A minibinder against the HigA-family antidote protein: design review

The binder covers a mostly helical face of the target, with a few loop residues at its edges. One stretch of this face is acidic, another carries positive charge, and greasy side chains lie between them. The target is a bacterial addiction module antidote protein of the HigA family, the antitoxin half of a toxin–antitoxin pair. The structures here are computed models, and the binding outcomes are likewise estimates from predicted interfaces; nothing has been measured in the laboratory.

Target sequence: MAMHKPAHPGIILGEDILKEMKITITEGASRLGISRKTLSLVVNGKARIQADLAVKLEIVFNKPSAEHWLRMQSAYDLYYARLKMVA
Starting binder sequence: MSEKEKLLKEAIKVTKEFAKFVLKEIKEELKKDGKEEDIKLLKEIIKSKSKDAEDWEDKFWEIVRVAEDYEFFEPFYRKGLKLKSRLLGLLKQ

The two are predicted to dock like this:
């Protein structure tokens, strides 16, 4: 049984970084210089992490790097694009 | 033992397991790509006896760098990231 569907990188940001550091969505959005609505959509997997946000994440949190955020997003996007081709 | 010390011990354990997993999964790909120094780095991480939290933070991200072109991150990536984020959260308090 296949077990290796990639997590949406926004879920990783919300669950594995913000929640574990005890940073609220409001505080995170302020530090990143984005709206609370935008960050909420990202951490719920409803919006992509694109280059601008990836750079802001690197500036604020240092790691993961901007390049790593984009690689995670690309992995997620490709997985679901391929899945749609089978449907 | 303090919560910080418990988290560091778990982070070391998870980081070593991560290095072992990456080495197992992509050693041959690393060889084919001429990345013998990354294989050596993973082996050094597995054998490390460091007790320094910052050193283990650096080691975790070196494993991520080695693996990121091959996309072999789970199951250890998120577990390690959570532990390191939680430790960082405690250091801010």
């Amino acid at each position: 049984m296949a077990m290796h569907k990639p997590a949406h990188p926004g879920i990783i940001l919300g669950e594995d970084i913000l929640k574990e550091m005890k940073i609220t969505i409001t505080e995170g959005a302020s530090r990143l210089g984005i709206s609370r609505k935008t960050l909420s959509l990202v951490v719920n997997g409803k919006a992509r992490i694109q280059a601008d946000l990836a750079v802001k994440l690197e500036i604020v949190f240092n790691k993961p790097s901007a390049e790593h955020w984009l690689r995670m997003q690309s992995a997620y996007d490709l997985y679901y694009a391929r899945l749609k081709m089978v449907a | 033992m303090s919560e910080k010390e418990k988290l560091l011990k778990e982070a070391i354990k998870v980081t070593k397991e991560f290095a072992k997993f990456v080495l197992k999964e992509i050693k041959e790909e690393l060889k084919k790509d001429g990345k013998e120094e990354d294989i050596k780095l993973l082996k050094e991480i597995i054998k490390s006896k460091s007790k320094d939290a910052e050193d283990w933070e650096d080691k975790f991200w070196e494993i991520v760098r080695v693996a990121e072109d091959y996309e072999f991150f789970e199951p250890f990536y998120r577990k390690g990231l959570k532990l390191k984020s939680r430790l960082l959260g405690l250091l801010k308090q």

The starting binder, 93 residues long, uses its third and fourth helices and the loop between them. On helix 3, binder W61 rests against target K63 and P64, while binder E68 pairs with target H68 and R71. Binder D69, in the loop, also forms a salt bridge with target R71. Along helix 4, binder Y77 meets target H68 and M72, binder R78 and K82 pair with target D16, binder L81 sits against target D16 and I17, binder S85 hydrogen-bonds to the backbone of target D16, and binder R86 pairs with target E20. Each variant below is built on the current parent, and its mutations are kept only if predicted binding improves.

With S2→K and L81→F, the binder may well bind the target far less avidly than the parent, according to the model. S2 lies in a loop near the start of the chain and has no steady target contact. L81, on helix 4, rests on target D16 and I17. For the variant, the model finds no placement it trusts, so the new contacts can't be read. Phenylalanine is bulkier than leucine and may not fit, though the pair doesn't separate the two mutations. Neither is kept.

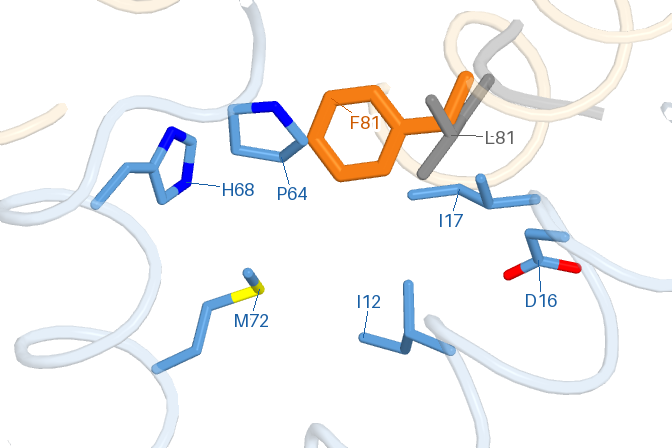
Close-up of L81→F near target I12, D16, I17, P64, H68 and M72, with the old side chain in gray, the new one in orange and the target's residues in blue. Here and below, any dashes link polar atoms that lie close in one sampled model; the discussion ignores those that don't recur across predictions.

The Y77→A and R78→W change hurts predicted binding badly. Both residues are on helix 4. In the parent, Y77 hydrogen-bonds to target H68 and covers target M72, while R78 lies on target I12 and forms a salt bridge with target D16. Again the model can't dock the variant reliably. Alanine gives up the tyrosine's ring and hydroxyl, and tryptophan gives up the arginine's charge; either loss could matter, and the parent stands.

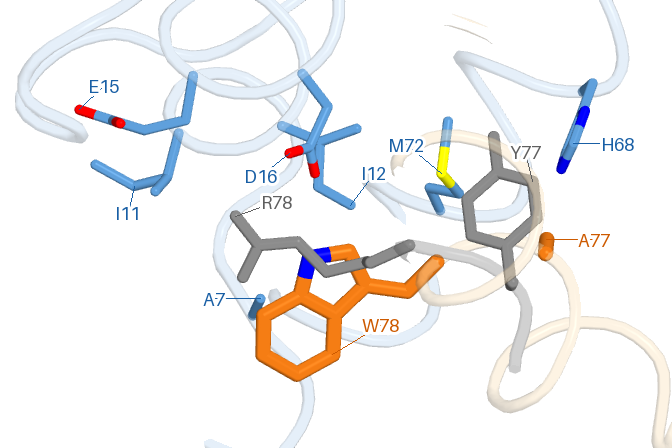
Close-up of Y77→A and R78→W beside target A7, I11, I12, E15, D16, H68 and M72.

If L81→F and S85→M are applied to the binder, binding is predicted to go down by a large margin. S85, one helical turn after L81, hydrogen-bonds to the backbone of target D16 and touches target E20. Methionine can't make that side-chain hydrogen bond, and it is much larger than serine. The phenylalanine at 81 is present here too, and with no dependable placement the blame can't be divided. The parent is unchanged.

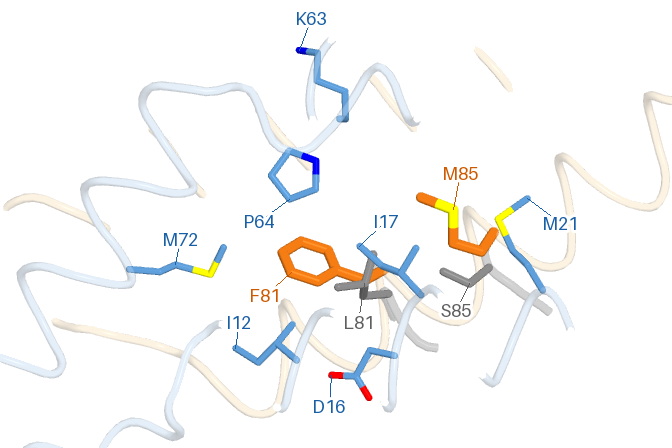
Close-up of L81→F and S85→M with target I12, D16, I17, M21, K63, P64 and M72.

The W61→Y and R86→H variant is predicted to engage the target less strongly than the parent does. On helix 3, Y61 keeps its contact with target K63 but leaves target P64. On helix 4, H86 loses the salt bridge to target E20 and hardly reaches it. Two small gains don't make up for this: binder Y77 now touches target P64, and binder K92 hydrogen-bonds to the backbone of target K22. Histidine is shorter than arginine and often uncharged, which may explain part of the loss. Both mutations are dropped.

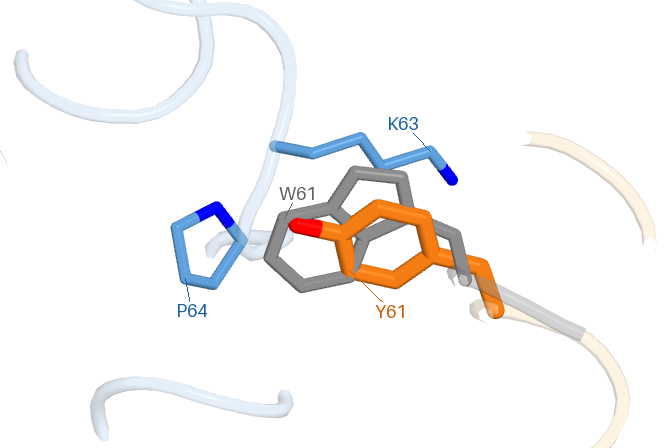
Close-up of W61→Y with target K63 and P64.

Note on R78→F: predicted binding goes down, and by a lot. This mutation stands alone, so the loss belongs to it. F78 still lies on target I12 and picks up target M72, but the salt bridge with target D16 is gone. Binder K82 loses its own salt bridge with D16 as well, and binder W61 and L81 each give up a contact. A greasy ring can't answer the acid at D16, which is the likeliest reason. R78 stays.

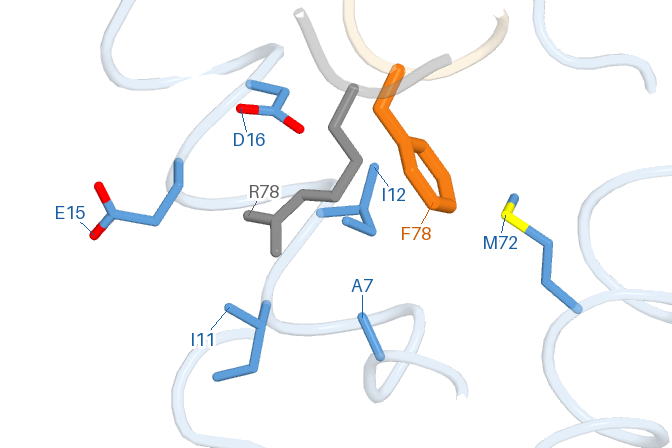
Close-up of R78→F near target A7, I11, I12, E15, D16 and M72.

The W61→I variant will presumably show weaker binding than the parent, the model suggests. I61 still touches target K63 but no longer reaches target P64. Further along, binder E68 loses its packing against target R71, and binder Y77 loses target M72. Isoleucine is smaller than tryptophan and has no aromatic ring, so it probably covers less of this edge. The tryptophan remains in the parent.

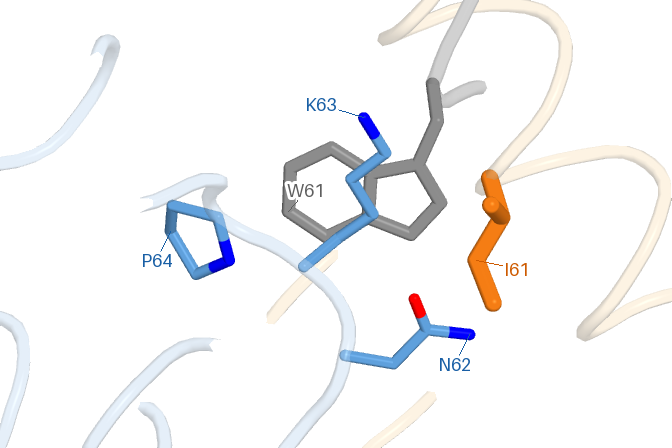
Close-up of W61→I with target N62, K63 and P64.

With E68→P, the binder may well bind the target more avidly than the parent, by prediction. This is surprising on paper. E68, near the end of helix 3, gives up a hydrogen bond to target H68 and a salt bridge with target R71, and P68 makes only a faint contact with R71. Elsewhere, the side chains of binder K84 and K92 gain hydrogen bonds to the backbone of target F61 and K22. Those may help, but the contacts don't fully account for the result. P68 is carried forward into the new parent.

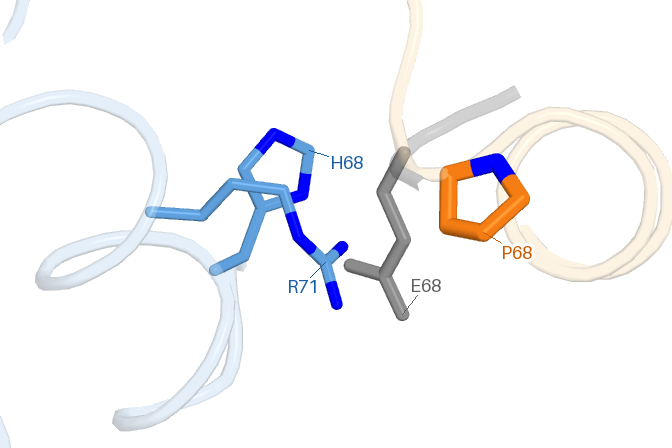
Close-up of E68→P with target H68 and R71.

The E71→M and G89→Y change helps binding, as the model sees it. E71 is in the loop before helix 4 and touches only target A75; M71 adds target M3 and P6. G89, near the end of helix 4, scarcely meets the target, whereas Y89 covers target M21 and K22. Binder L81 loses its contacts with target D16 and I17, and a hydrogen bond from binder K84 to the backbone of target K63 disappears. The larger, less polar side chains probably bury more of the surface, but the mutations were tried only together. Both join the parent.

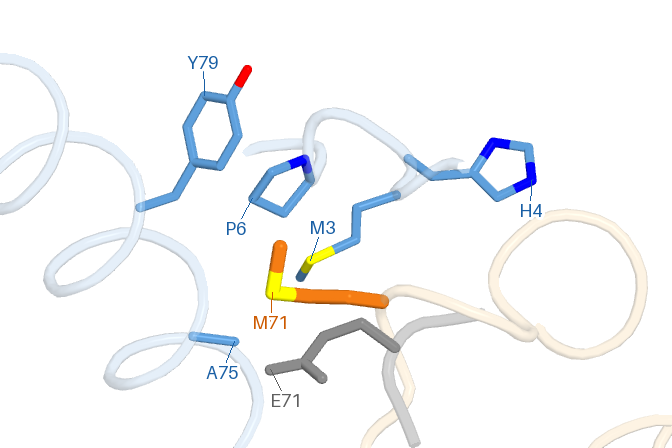
Close-up of E71→M with target M3, H4, P6, A75 and Y79.

If R78→D is applied to the binder, binding is predicted to go down sharply. In this parent, R78 forms salt bridges with both target E15 and D16 and rests on target I12. D78 instead brings a negative charge close to D16. Binder E74 also loses its hydrogen bond to the backbone of target A7, while binder D69 regains its salt bridge with target R71. Repulsion between like charges is the simplest explanation. R78 stays.

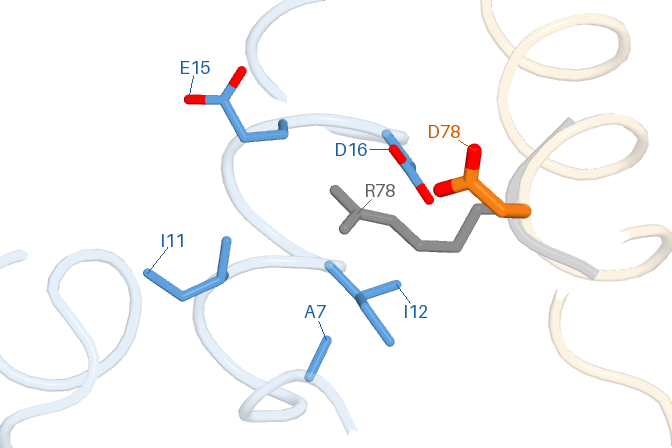
Close-up of R78→D with target A7, I11, I12, E15 and D16.

The D52→S and S85→N variant is predicted to engage the target less strongly than the parent does. Position 52 is in a loop and has no steady target contact with either residue. N85 keeps the hydrogen bond to the backbone of target D16 but trades target E20 for target I17 and M21. Its neighbors shift too: binder L81 swaps target P64 for D16, and binder L88 leaves target M21. Asparagine's extra size may disturb this tight spot, though D52→S isn't ruled out. The parent keeps D52 and S85.

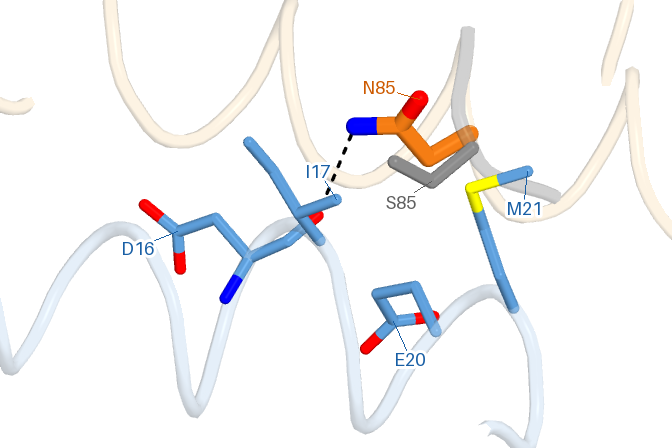
Close-up of S85→N with target D16, I17, E20 and M21.

Note on R78→K and R86→K: predicted binding goes down by a large margin. Both mutations keep the positive charge. K78 holds its salt bridge with target D16 but loses the one with target E15 and its contact with target I12. K86 hardly meets target E20, and its salt bridge there is gone, though binder K82 gains one with E20. Lysine carries its charge on a smaller group than arginine does, so it may satisfy fewer partners at once. The variant can't say which position costs more, and both arginines stay.

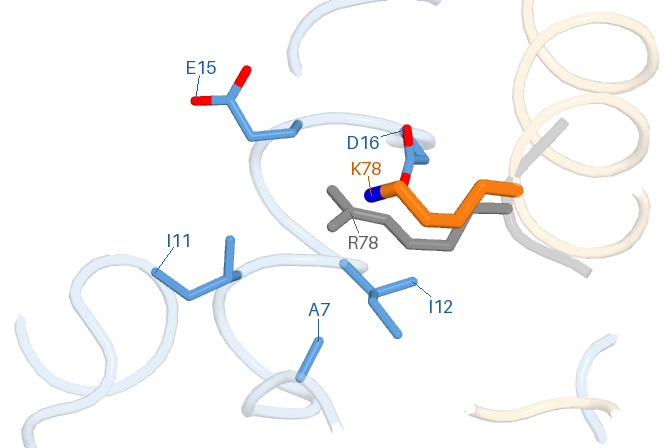
Close-up of R78→K with target A7, I11, I12, E15 and D16.

The E57→K and L81→F variant will presumably show far weaker binding than the parent, in the model's estimate. E57, on helix 3, only grazes target K63, and K57 has no steady contact. F81 touches more of the target than L81 does: I12, D16 and I17 as well as P64. But the whole binder moves on the surface, and binder R78 loses its packing against target D16. The bulkier ring may be forcing that move, though E57→K is present too. The parent is unchanged.

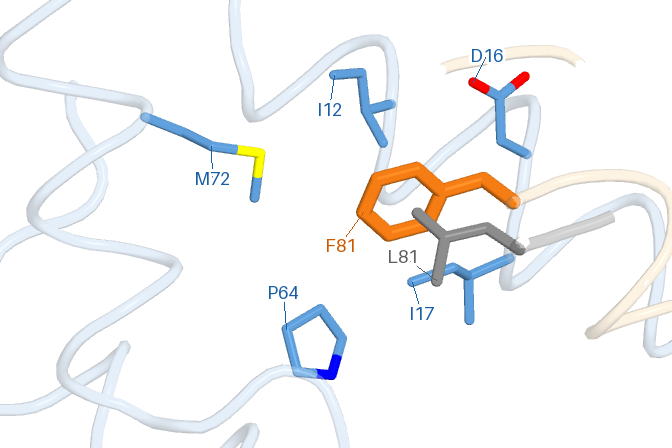
Close-up of L81→F with target I12, D16, I17, P64 and M72.

With P68→Q and K82→R, the binder may well bind the target more avidly than the parent, by prediction. Q68 stays against target R71, as P68 did. R82 keeps the same partners as K82, target D16 and E20, including the salt bridge with D16. Nearby, binder D69 regains its salt bridge with target R71, and binder F72 now meets target H4. Arginine's broader charged group may suit the acidic patch better, but the two mutations aren't separated. Both go into the parent.

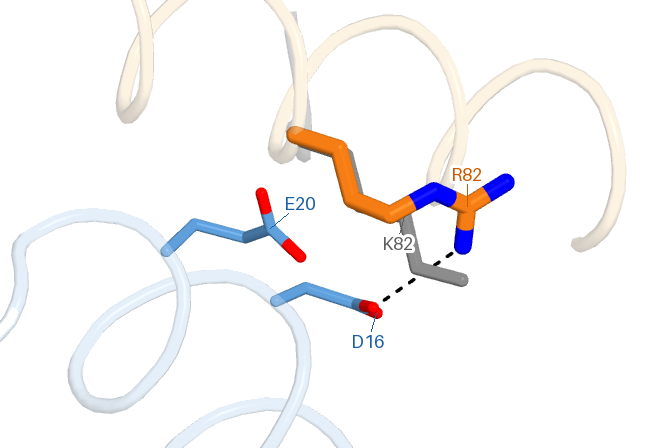
Close-up of K82→R with target D16 and E20.

The F72→Y change hurts predicted binding. F72 is in the loop between helices 3 and 4, and Y72 keeps its contact with target H4. The variant even gains hydrogen bonds from binder Y77 to target H68 and from binder K84 to the backbone of target K63. The listed contacts therefore don't explain the loss; the added hydroxyl may simply be unwelcome at this spot. The parent keeps F72.

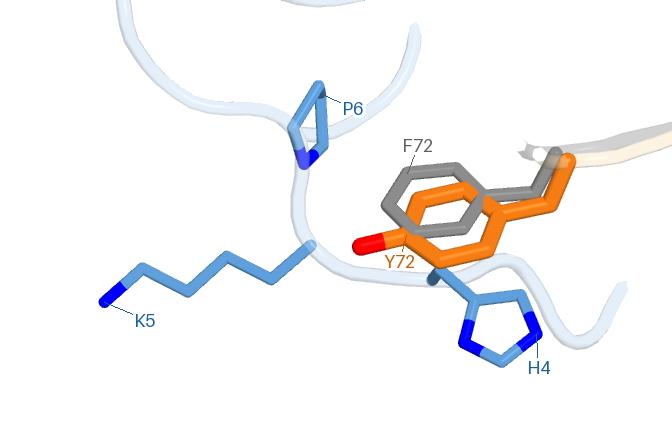
Close-up of F72→Y with target H4, K5 and P6.

If R78→E is applied to the binder, binding is predicted to go down by a large margin. The parent's R78 pairs with target E15 and D16 and lies on target I12. With glutamate there, the model can't place the binder dependably, so no contacts can be compared. A negative charge facing two acids is a plausible cause. R78 stays.

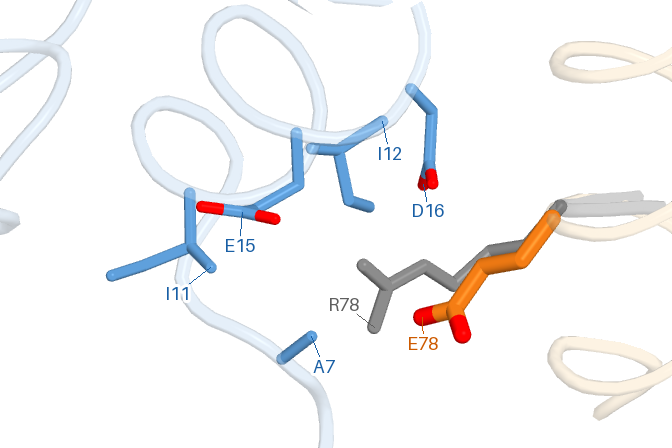
Close-up of R78→E with target A7, I11, I12, E15 and D16.

The F73→Y variant is predicted to engage the target about as strongly as the parent does. F73, next to F72 in the loop, has no steady target contact. Y73 gains both packing and a hydrogen bond with target H68. The new bond may be offset by the cost of pulling polar groups out of water. With no clear gain, the parent keeps F73.

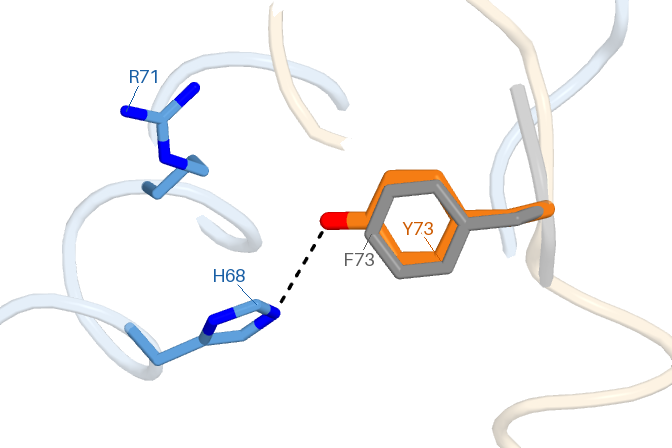
Close-up of F73→Y with target H68 and R71.

Note on Y77→W and R82→K: predicted binding goes down. W77 covers target I12 and P64 as well as M72, which is the only one Y77 touches in this parent. K82 keeps the contacts R82 had with target D16 and E20. Binder L81 also regains target D16 and I17. By contacts alone the variant looks no poorer, so the loss isn't explained by them, and either mutation could be responsible. Neither is kept.

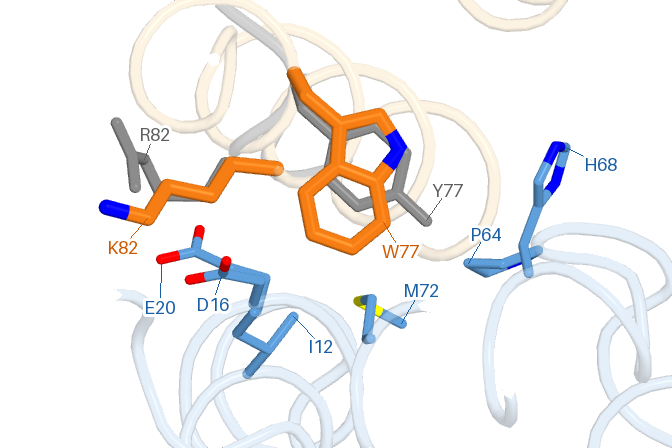
Close-up of Y77→W and R82→K with target I12, D16, E20, P64, H68 and M72.

The best design is therefore the parent that carries E68→Q, E71→M, K82→R and G89→Y. Its binding is predicted to be far stronger than the starting binder's, and the model is confident in its interface.

Final binder sequence: MSEKEKLLKEAIKVTKEFAKFVLKEIKEELKKDGKEEDIKLLKEIIKSKSKDAEDWEDKFWEIVRVAQDYMFFEPFYRKGLRLKSRLLYLLKQ

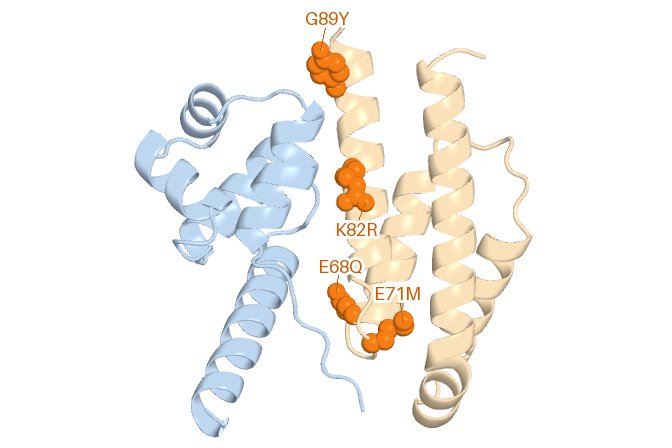
The whole final complex, with the target in pale blue, the binder in pale orange and the side chains that differ from the start shown as orange spheres.

What the predictions favor most clearly is arginine at binder position 78, facing target E15 and D16 with target I12 alongside. Phenylalanine, aspartate and glutamate each fail there on their own, and lysine and tryptophan fail in company. Acids should be avoided at this position, and positive charge alone may not be enough.

The rest of the acidic patch calls for similar care. Arginine looks best at 86, opposite target E20, and probably at 82, though every test of those positions came with a second mutation. Between them, the predictions favor a small serine at 85 and leucine at 81. Phenylalanine at 81 accompanies a large loss every time, even when it touches more of the target, but it was never tried alone.

At the edges, tryptophan at 61 suits target K63 and P64 better than isoleucine does, and probably better than tyrosine. Phenylalanine is preferred at 72, while 73 tolerates tyrosine without gain. Methionine at 71 and tyrosine at 89 help as a pair by covering more surface. Position 68 doesn't need its original glutamate, despite target R71 nearby: proline alone improves on it, and glutamine is in the final design. Tyrosine at 77 is the safe choice, but its replacements were never isolated. The broader lesson is to match the target's acids with well-placed arginines, keep bulk away from the tight middle of helix 4, and not judge a mutation by its number of contacts alone.